# An antibody Fv against GTP cyclohydrolase: changes at the VH and VL interface

The starting design was an antibody Fv, a VH and VL pair, placed against GTP cyclohydrolase from a Coxiellaceae bacterium. Residues are numbered sequentially along each chain as shown.

Target sequence: MHMFIIELTYTQPIDIVEQWLASHKAYLQEHFASGEFIASGPKIPRDGGIIVCIADQKSIQALIEEDPFYQQGIAEFRVREFKVSRHHDALKRLVDSDSSA

Starting design: VH: EVQLQESGPSLVKPSQTLSLTCSVTGDDVSYNHWSWIRKFPGNKLEYMGYIRSGGGVYYHPSLKSRISITRDTSKNQYYLQLNSVTTEDTATYYCARRNGEYWGQGTSVTVSS VL: DIVLTQSPATLSVTPGDSVSLSCRASQSSDLAPHWYQQKSHESPRLLIKYAKMLLSGIPSRFSGSGSGTDFTLSINSVETEDFGMYFCQQPQSRPQTFGGGTKLEIK

Modelled complex:
């Protein structure tokens, strides 16, 4: 199982970020509903955010490009892939027991 | 570039199983998620469910007891099975990438004796 | 389930008119609906994502707005190719739901 850490770093002033924040939150919620996103939140200190997701190397770029923050040039995106060799049991249920259960 | 095409019977008898195929070109069904959506007479749309990367599925709760969505990655196809159909399942059936980024042409299915 | 109510059911206009189509959600839940156009004998076409993000290749006379529970698709100066059905969709809360549609027709 492969996971990705997506780090966003704002490249626009906070007032521009705020204009698109509602759209970005809807994008996040849509992908939480699909089971692709596991967690997200602002960085500390807040100069961007982090998204933790389950995706494939072939699909990660398309997933990033759907983000309104990507489309509007609001953030730079950095991606780190890792192979999951150990995980909490709760994470396994999120991956293996998609909404059909 | 991305194209989806539904195929299957246009007429199914009540109590039988409706089986449809979606053939995909220009993308790979192993990635993203791939959905079935139907439009009833009167223009009501219903999101039926999807299959996603890794093989996980989601089904609309009202259909969960009788729907199955599967795929064959070697053929780049995914499938809908809907068991125990009634005349209320008469609709145009669409396959779609994700929530509707790309749609197939749709296939009209009538459930009638 | 989140119910999306579209109004009016039918909107009859002359080409050149500007129009607004309403989509109202039964509850607020970080929603930003998508908008689709479906012409006769065609499949739906995605116009707008996340309430206001116009897709590439869609004419700029289309725009989306709204927040909370009230969302609007606007067409500035309707053209003859714009007649057809318009649907809103919320895919952010399961089950994903569509509005009942608005038919845009020539007067």
């Amino acid at each position: 199982m492969h996971m990705f850490i997506i780090e966003l770093t704002y490249t626009q002033p906070i007032d521009i970020v705020e204009q698109w924040l509602a759209s970005h939150k809807a994008y996040l919620q849509e992908h939480f509903a699909s089971g692709e996103f596991i967690a997200s939140g602002p960085k500390i200190p807040r100069d961007g955010g982090i998204i933790v997701c389950i995706a494939d190397q072939k699909s990660i770029q398309a997933l990033i490009e759907e983000d309104p923050f990507y489309q509007q040039g609001i953030a730079e995106f950095r991606v780190r892939e890792f192979k999951v060799s150990r995980h909490h049991d709760a994470l396994k249920r999120l991956v293996d027991s998609d909404s059909s259960a | 570039e991305v194209q989806l095409q539904e195929s299957g019977p246009s007429l199914v008898k009540p109590s039988q199983t409706l089986s449809l195929t979606c053939s995909v070109t220009g993308d790979d069904v192993s990635y993203n998620h791939w959905s079935w959506i139907r439009k009833f007479p009167g223009n009501k749309l219903e999101y039926m469910g999807y299959i996603r990367s890794g093989g996980g599925v989601y089904y609309h709760p009202s259909l969960k007891s009788r729907i199955s969505i599967t795929r064959d990655t070697s053929k780049n196809q995914y499938y809908l099975q809907l068991n125990s159909v009634t005349t209320e399942d008469t609709a145009t059936y669409y396959c779609a990438r994700r929530n509707g980024e790309y749609w197939g042409q749709g296939t009209s299915v009538t459930v009638s004796s | 389930d989140i119910v999306l109510t579209q109004s009016p059911a039918t909107l009859s206009v002359t080409p050149g008119d500007s129009v607004s189509l309403s989509c109202r959600a039964s509850q607020s839940s970080d929603l930003a609906p998508h908008w689709y156009q479906q012409k006769s004998h065609e499949s739906p076409r995605l116009l707008i994502k996340y309430a206001k993000m116009l897709l590439s290749g869609i004419p700029s006379r289309f725009s989306g707005s709204g927040s909370g529970t009230d969302f609007t698709l606007s067409i500035n100066s309707v053209e003859t190719e714009d007649f057809g059905m318009y649907f809103c969709q919320q895919p952010q809360s399961r089950p994903q739901t569509f509005g009942g549609g608005t038919k845009l027709e020539i007067k």

The Fv sat over a largely helical surface of the target, with VH and VL meeting around target E30. On the VL side, Y50 lay against target S23, A26, Y27, E30 and P68, and its backbone hydrogen-bonded to S23. Nearby, M53 covered target P68 and Q71, K52 reached Q19 and W20, and Q92 engaged A26, Q29 and E30. The VH side was more polar: R98 formed salt bridges with target E36 and E66, N99 hydrogen-bonded to E30, and S53 to D56. One acidic VH residue, E101, lay close to target E66, a pairing of like charges.

The structures are computed models, and whether each variant bound better or worse was likewise estimated from predicted interface scores; nothing here has been measured.

## 1. VL Q96K

This variant replaced Q96, in CDR-L3, with lysine. Predicted binding was improved, and K96 entered the parent. Neither the glutamine nor the lysine had a steady contact with the target, so the local contacts do not explain the gain. Elsewhere, VL Y50 gained a hydrogen bond to target E30, while VL H34 and Q92 lost theirs.

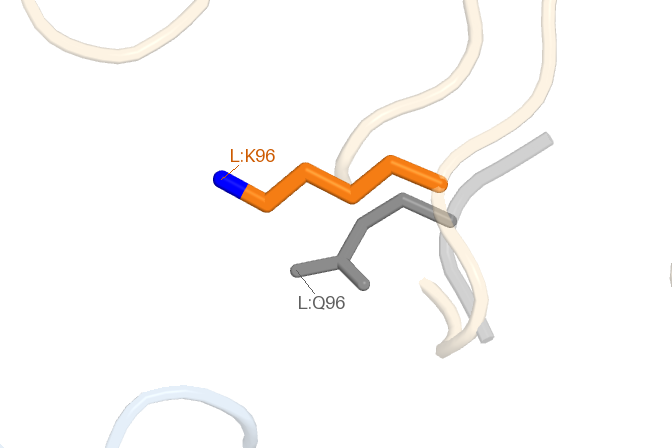
Close-up of VL Q96K, with the old side chain in gray, the new one in orange and no target residue (blue) close enough to be drawn. Only one of the repeated predictions is pictured each time, with dashes for its possible hydrogen bonds; the discussion ignores those that don't recur across predictions.

## 2. VH Y31I with VL P91A

Two changes were made together: Y31I in CDR-H1 and P91A in CDR-L3. The pair was predicted to bind better than the parent, and both were carried forward. Y31 had lain against target D56 and K58; I31 rested on K58 and S59 instead. A91 kept the contact P91 had made with target E30. VL H34 and Q92 also regained hydrogen bonds to E30, which may have contributed, but the separate effects of the two changes cannot be told apart.

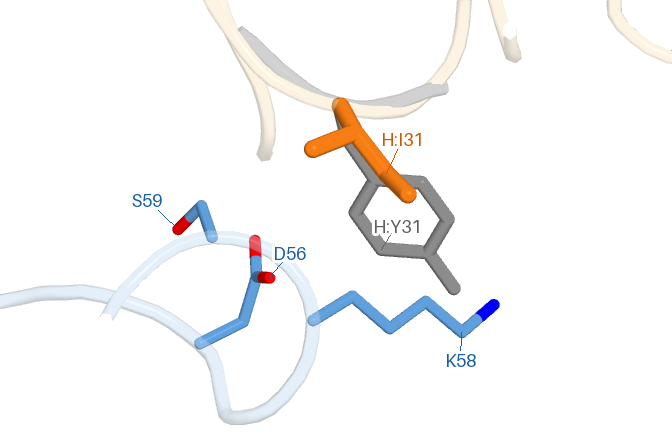
Close-up of VH Y31I near target D56, K58 and S59.

## 3. VL R94A

Here R94, in CDR-L3, was cut back to alanine. Predicted binding was unchanged, and the parent kept its arginine. R94 had hydrogen-bonded to the backbone of target A33 and lain against that residue; A94 had no steady contact. The lost contacts therefore seem to have contributed little, perhaps because A33 offers an arginine no charged partner.

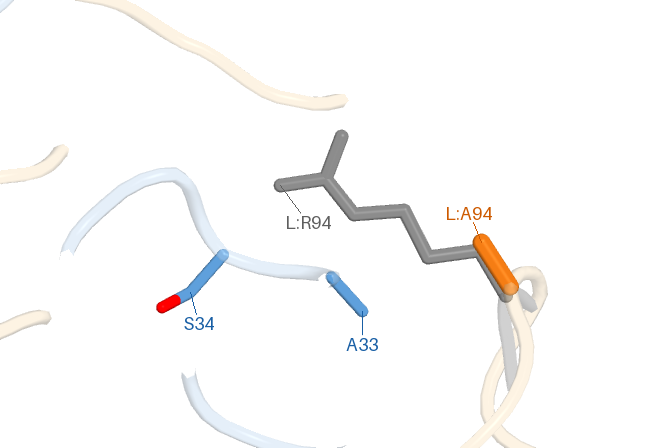
Close-up of VL R94A near target A33 and S34.

## 4. VL Q92H

Changing Q92, in CDR-L3, to histidine reduced predicted binding, so the glutamine stayed. In the parent, Q92 touched target A26, Q29 and E30, with a side-chain hydrogen bond to E30 and a backbone hydrogen bond to Q29. H92 kept the backbone bond and gained a hydrogen bond to the backbone of A26, but it lost its contacts with E30. The likeliest reason is that the new bond did not make up for losing this acidic partner.

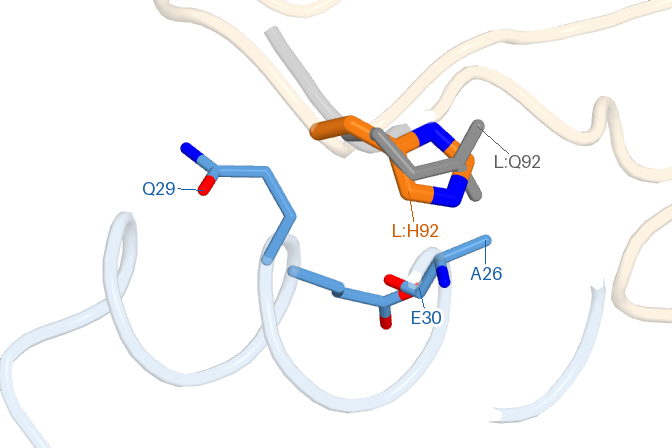
Close-up of VL Q92H near target A26, Q29 and E30.

## 5. VH N32H with VL Q92Y

This variant joined N32H, in CDR-H1, to Q92Y, in CDR-L3. It was predicted to bind far worse than the parent, and neither change was adopted. On VH, N32 had only brushed target S59, and H32 made similarly slight contact with S59 and A62. On VL, Y92 still lay against target A26, Q29 and E30 but no longer hydrogen-bonded to E30. That loss may have mattered, though the pairing leaves the blame unassigned.

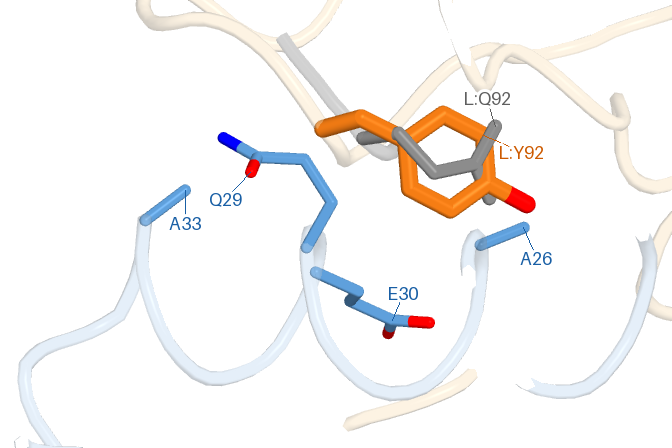
Close-up of VL Q92Y near target A26, Q29, E30 and A33.

## 6. VL M53H

M53, in CDR-L2, became histidine. Predicted binding was greatly reduced, and methionine was retained. M53 had covered target W20, P68 and Q71. H53 kept only Q71, to which it added a hydrogen bond. As the sole change, this one isolates the position: a polar ring was probably a poor replacement for a flexible, nonpolar side chain beside tryptophan and proline.

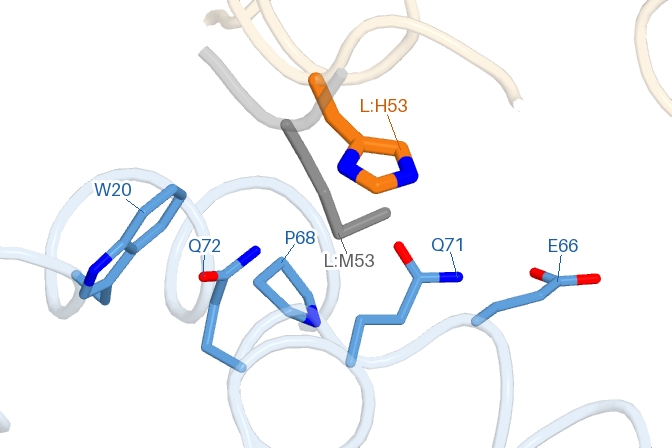
Close-up of VL M53H near target W20, E66, P68, Q71 and Q72.

## 7. VH I31T, R52K and S53T

Three conservative VH changes were combined: I31T in CDR-H1, and R52K and S53T in CDR-H2. Predicted binding was unchanged, and the parent stood. T31 kept the contact with target K58 but lost S59. K52, like R52 before it, hydrogen-bonded to the backbone of target S34, and residue 53 stayed at the edge of D56 in either form. With charge and polarity preserved at 52 and 53, a level result is unsurprising, although opposing small effects could be hidden in it.

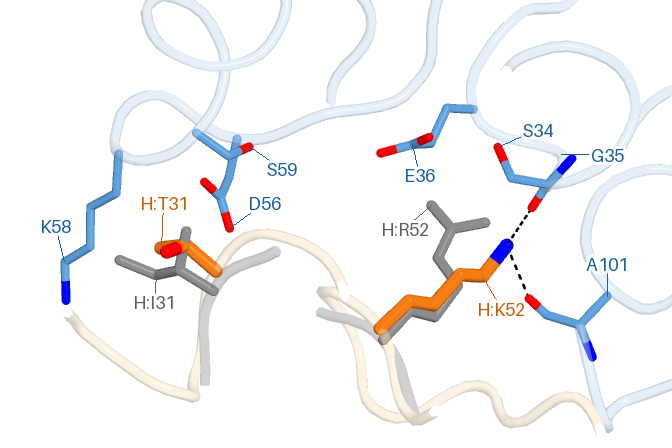
Close-up of VH R52K and I31T near target S34, G35, E36, D56, K58, S59 and A101.

## 8. VL A32G, K52L and Q92Y

This variant changed three VL residues: A32G in CDR-L1, K52L in CDR-L2 and Q92Y in CDR-L3. Predicted binding was reduced, and none of them was kept. Residue 32 grazed target A26 before and after. L52 still lay against target W20 but lost the lysine's hydrogen bond to the backbone of Q19. Y92 touched only Q29, giving up A26 and E30. New contacts from VL L31 did not offset these losses, whose individual weights remain unknown.

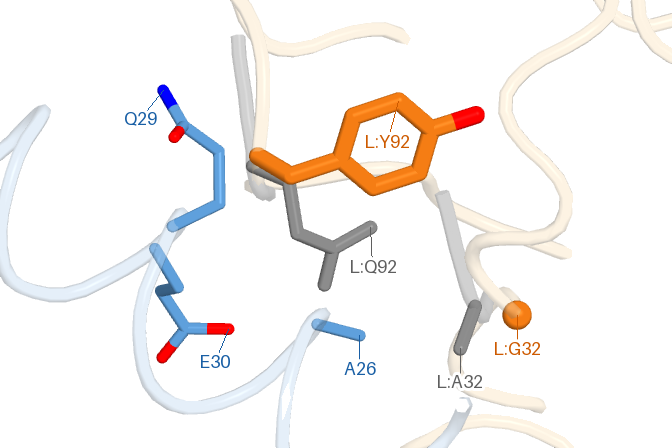
Close-up of VL Q92Y and A32G near target A26, Q29 and E30.

## 9. VH D28S with VL K52I and Q92Y

D28S in CDR-H1 was combined with K52I in CDR-L2 and Q92Y in CDR-L3. The trio was predicted to bind worse, so the parent did not change. S28 lost a marginal contact with target K58. I52 remained against target W20 without the hydrogen bond to Q19. Y92 again touched only Q29, and VL Y50 lost its hydrogen bond to E30. Weaker engagement of E30 is a plausible cause, but the combination does not prove it.

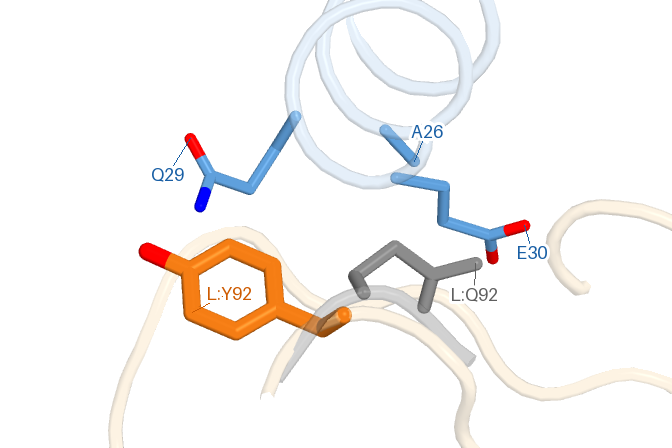
Close-up of VL Q92Y near target A26, Q29 and E30.

## 10. VH S53D with VL S29T and K52G

The changes here were S53D in CDR-H2, S29T in CDR-L1 and K52G in CDR-L2. Together they reduced predicted binding, and all three were dropped. D53 made more contacts than S53, including hydrogen bonds to target S59 and the backbone of D56, but it also placed a negative charge close to the acidic E36 and D56. G52 left only a slight touch on target W20, and T29 behaved much like S29. Charge repulsion at D53 may have contributed, as may the lost side chain at 52.

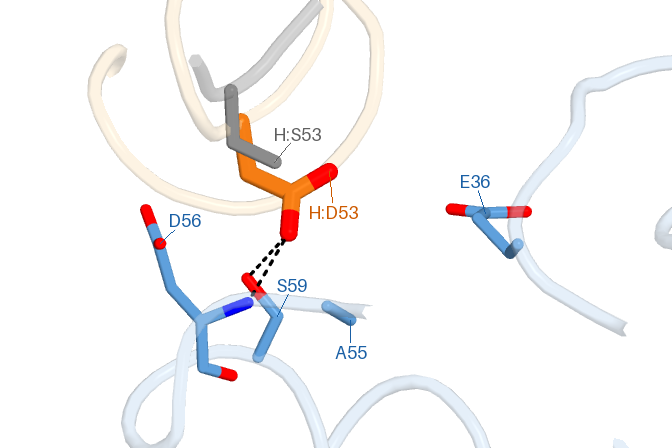
Close-up of VH S53D near target E36, A55, D56 and S59.

## 11. VH N32H and G56R with VL K52I

This variant brought together N32H in CDR-H1, G56R in CDR-H2 and K52I in CDR-L2. Predicted binding was improved, and all three changes joined the parent. G56 had made no steady contact, whereas R56 lay against target V95 and D98 and hydrogen-bonded to both backbones. I52 kept W20 while losing the bond to Q19, and H32 made only slight contact. VH H33 gained a hydrogen bond to target E36, although VH R98 lost its salt bridge there. The new contacts of R56 are the most visible candidate for the gain, but no variant tested them alone.

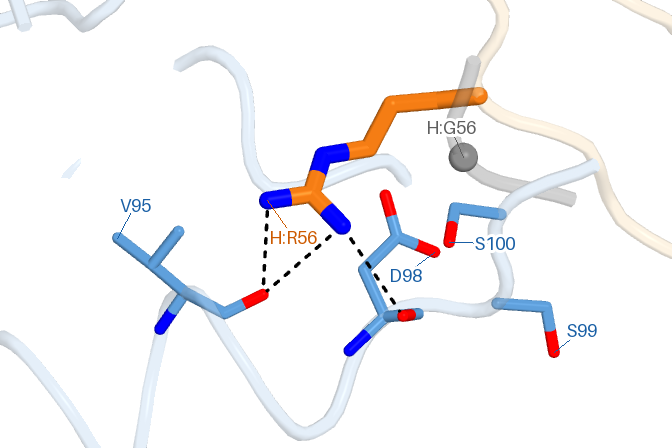
Close-up of VH G56R near target V95, D98, S99 and S100.

## 12. VL R94A in the new parent

The R94A change in CDR-L3 was repeated in the updated parent. Predicted binding was again unchanged, and R94 was retained. Alanine once more gave up the contacts with target A33, including the hydrogen bond to its backbone. VH R56 also lost its bond to the backbone of V95, while VH R98 came to rest on H31. The repeat suggests that the arginine's local contacts were dispensable in both settings.

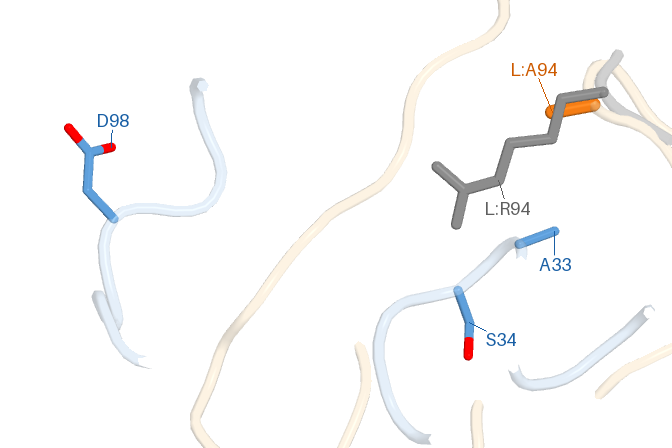
Close-up of VL R94A near target A33, S34 and D98.

## 13. VL S93T

S93, in CDR-L3, was changed to threonine. Predicted binding was unchanged, and the parent kept serine. Neither residue had a steady contact with the target. The extra methyl group was small and remained away from the interface, which fits the lack of effect.

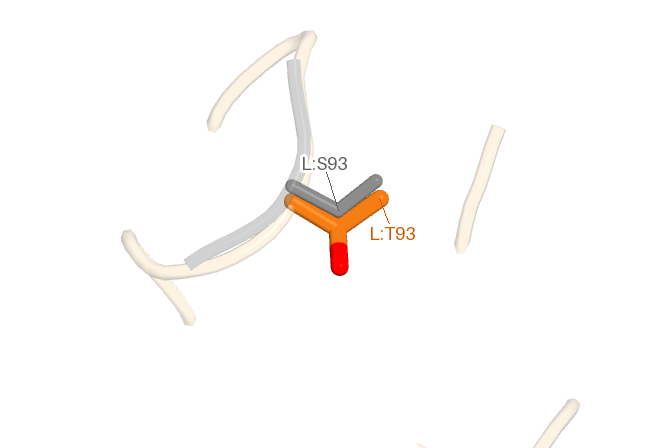
Close-up of VL S93T, with no target residue close enough to be drawn.

## 14. VL Q92Y with R94A

Two CDR-L3 changes, Q92Y and R94A, were made together. This variant was predicted to bind worse, and the parent was left as it was. Y92 kept target Q29 but lost A26 and E30, including the hydrogen bond to E30. A94 lost its contacts with A33. VL H34 and Y50 also let go of some contacts with E30, despite a new salt bridge between VH D28 and target K58. Because R94A alone had been neutral in this parent, Q92Y was probably the main source of the loss.

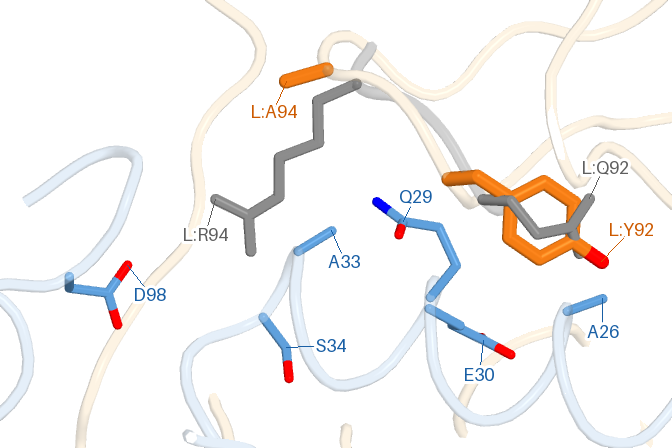
Close-up of VL Q92Y and R94A near target A26, Q29, E30, A33, S34 and D98.

## 15. VH Y50W, R56H and R98N

Three VH residues changed: Y50W and R56H in CDR-H2, and R98N in CDR-H3. Predicted binding was unchanged, and the parent was kept. W50 lay more fully against target S34. H56, however, only skimmed D98, and N98 lost the salt bridges that R98 had made with E30 and E66. The larger aromatic surface of W50 may have compensated, but the contacts do not settle how the balance was reached.

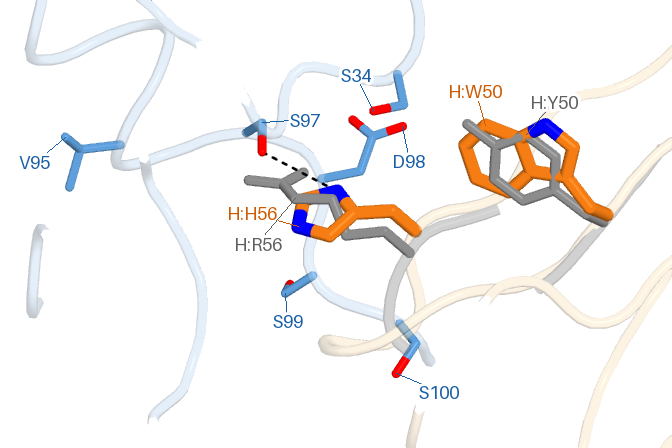
Close-up of VH R56H and Y50W near target S34, V95, S97, D98, S99 and S100.

## 16. VH S30T with V57I

S30T in CDR-H1 was paired with V57I in CDR-H2. Predicted binding was unchanged, and neither change was taken up. T30 preserved the hydrogen bond to target K58. I57, like V57, stayed at the margin of the loop containing D98 and S100. Both substitutions kept the character of the original side chain, which probably accounts for the level result.

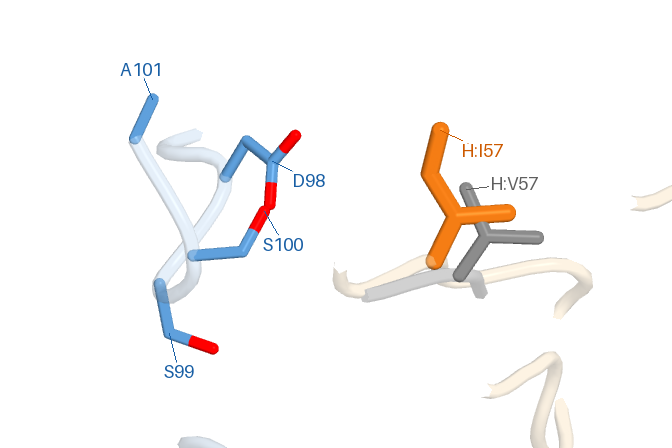
Close-up of VH V57I near target D98, S99, S100 and A101.

## 17. VH R98F with VL A32V and A91G

This variant combined R98F in CDR-H3 with A32V in CDR-L1 and A91G in CDR-L3. Predicted binding was greatly reduced, and the parent stayed in place. F98 lost both salt bridges to target E30 and E66 and only brushed H31 and S34. V32 gained contact with A26, while G91 nearly lost E30. Swapping a positive charge for a nonpolar ring beside acidic residues may have hurt, but R98N had lost the same salt bridges in a level combination, so they cannot be the whole explanation.

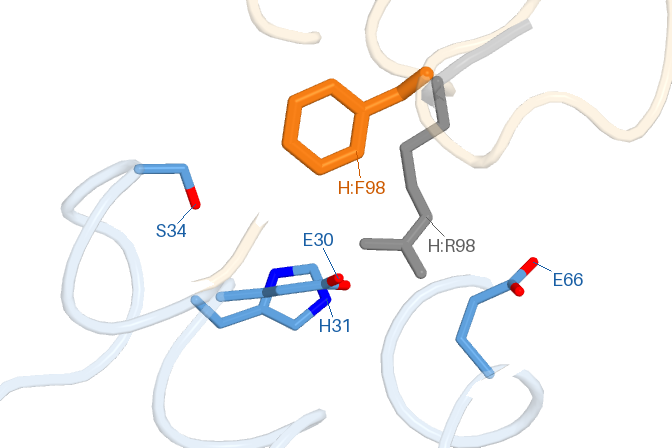
Close-up of VH R98F near target E30, H31, S34 and E66.

## The best design and what the target favored

The best design was the parent formed at the eleventh variant. It carried VH Y31I, N32H and G56R, and VL K52I, P91A and Q96K, and its predicted binding was far better than that of the starting design.

Final design: VH: EVQLQESGPSLVKPSQTLSLTCSVTGDDVSIHHWSWIRKFPGNKLEYMGYIRSGGRVYYHPSLKSRISITRDTSKNQYYLQLNSVTTEDTATYYCARRNGEYWGQGTSVTVSS VL: DIVLTQSPATLSVTPGDSVSLSCRASQSSDLAPHWYQQKSHESPRLLIKYAIMLLSGIPSRFSGSGSGTDFTLSINSVETEDFGMYFCQQAQSRPKTFGGGTKLEIK

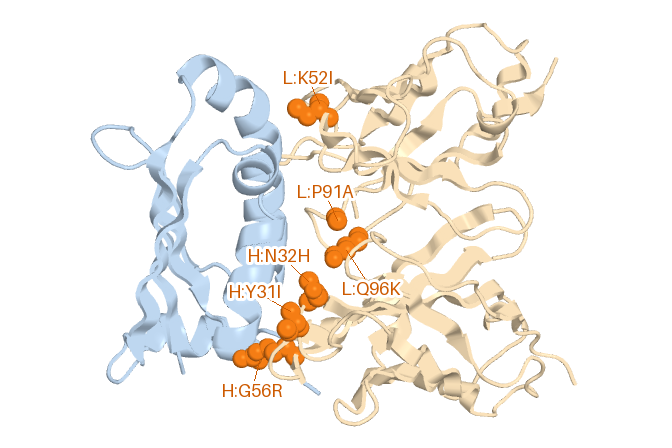
The whole final complex, with the target in pale blue, the binder in pale orange and the side chains that differ from the start shown as orange spheres.

The clearest lesson lay in VL. At position 53, the predictions favored a flexible, nonpolar side chain over target W20, P68 and Q71; histidine alone cost a great deal. At 92 they favored glutamine, which can reach target A26, Q29 and E30 together. Histidine was worse alone, and tyrosine was worse in every combination tried. At 52, isoleucine could replace lysine and still cover W20, although it appeared in both a better and a worse combination. Position 94 tolerated alanine, and the benefit of K96 remained unexplained by contacts.

In VH, the target's acidic residues favored neutral or positively charged neighbors. Aspartate at 53 is best avoided, though its penalty was not isolated. Arginine at 56 suited the V95 and D98 region and arginine at 98 suited E30 and E66, yet replacing both alongside Y50W left the prediction level, so neither can be called essential. Phenylalanine at 98 remains a doubtful choice. Around target K58, isoleucine or threonine at 31 and serine or threonine at 30 appeared acceptable.

Overall, the predictions favored a nonpolar VL patch over W20 and P68, polar contacts around E30, and no added negative charge near E36 and D56.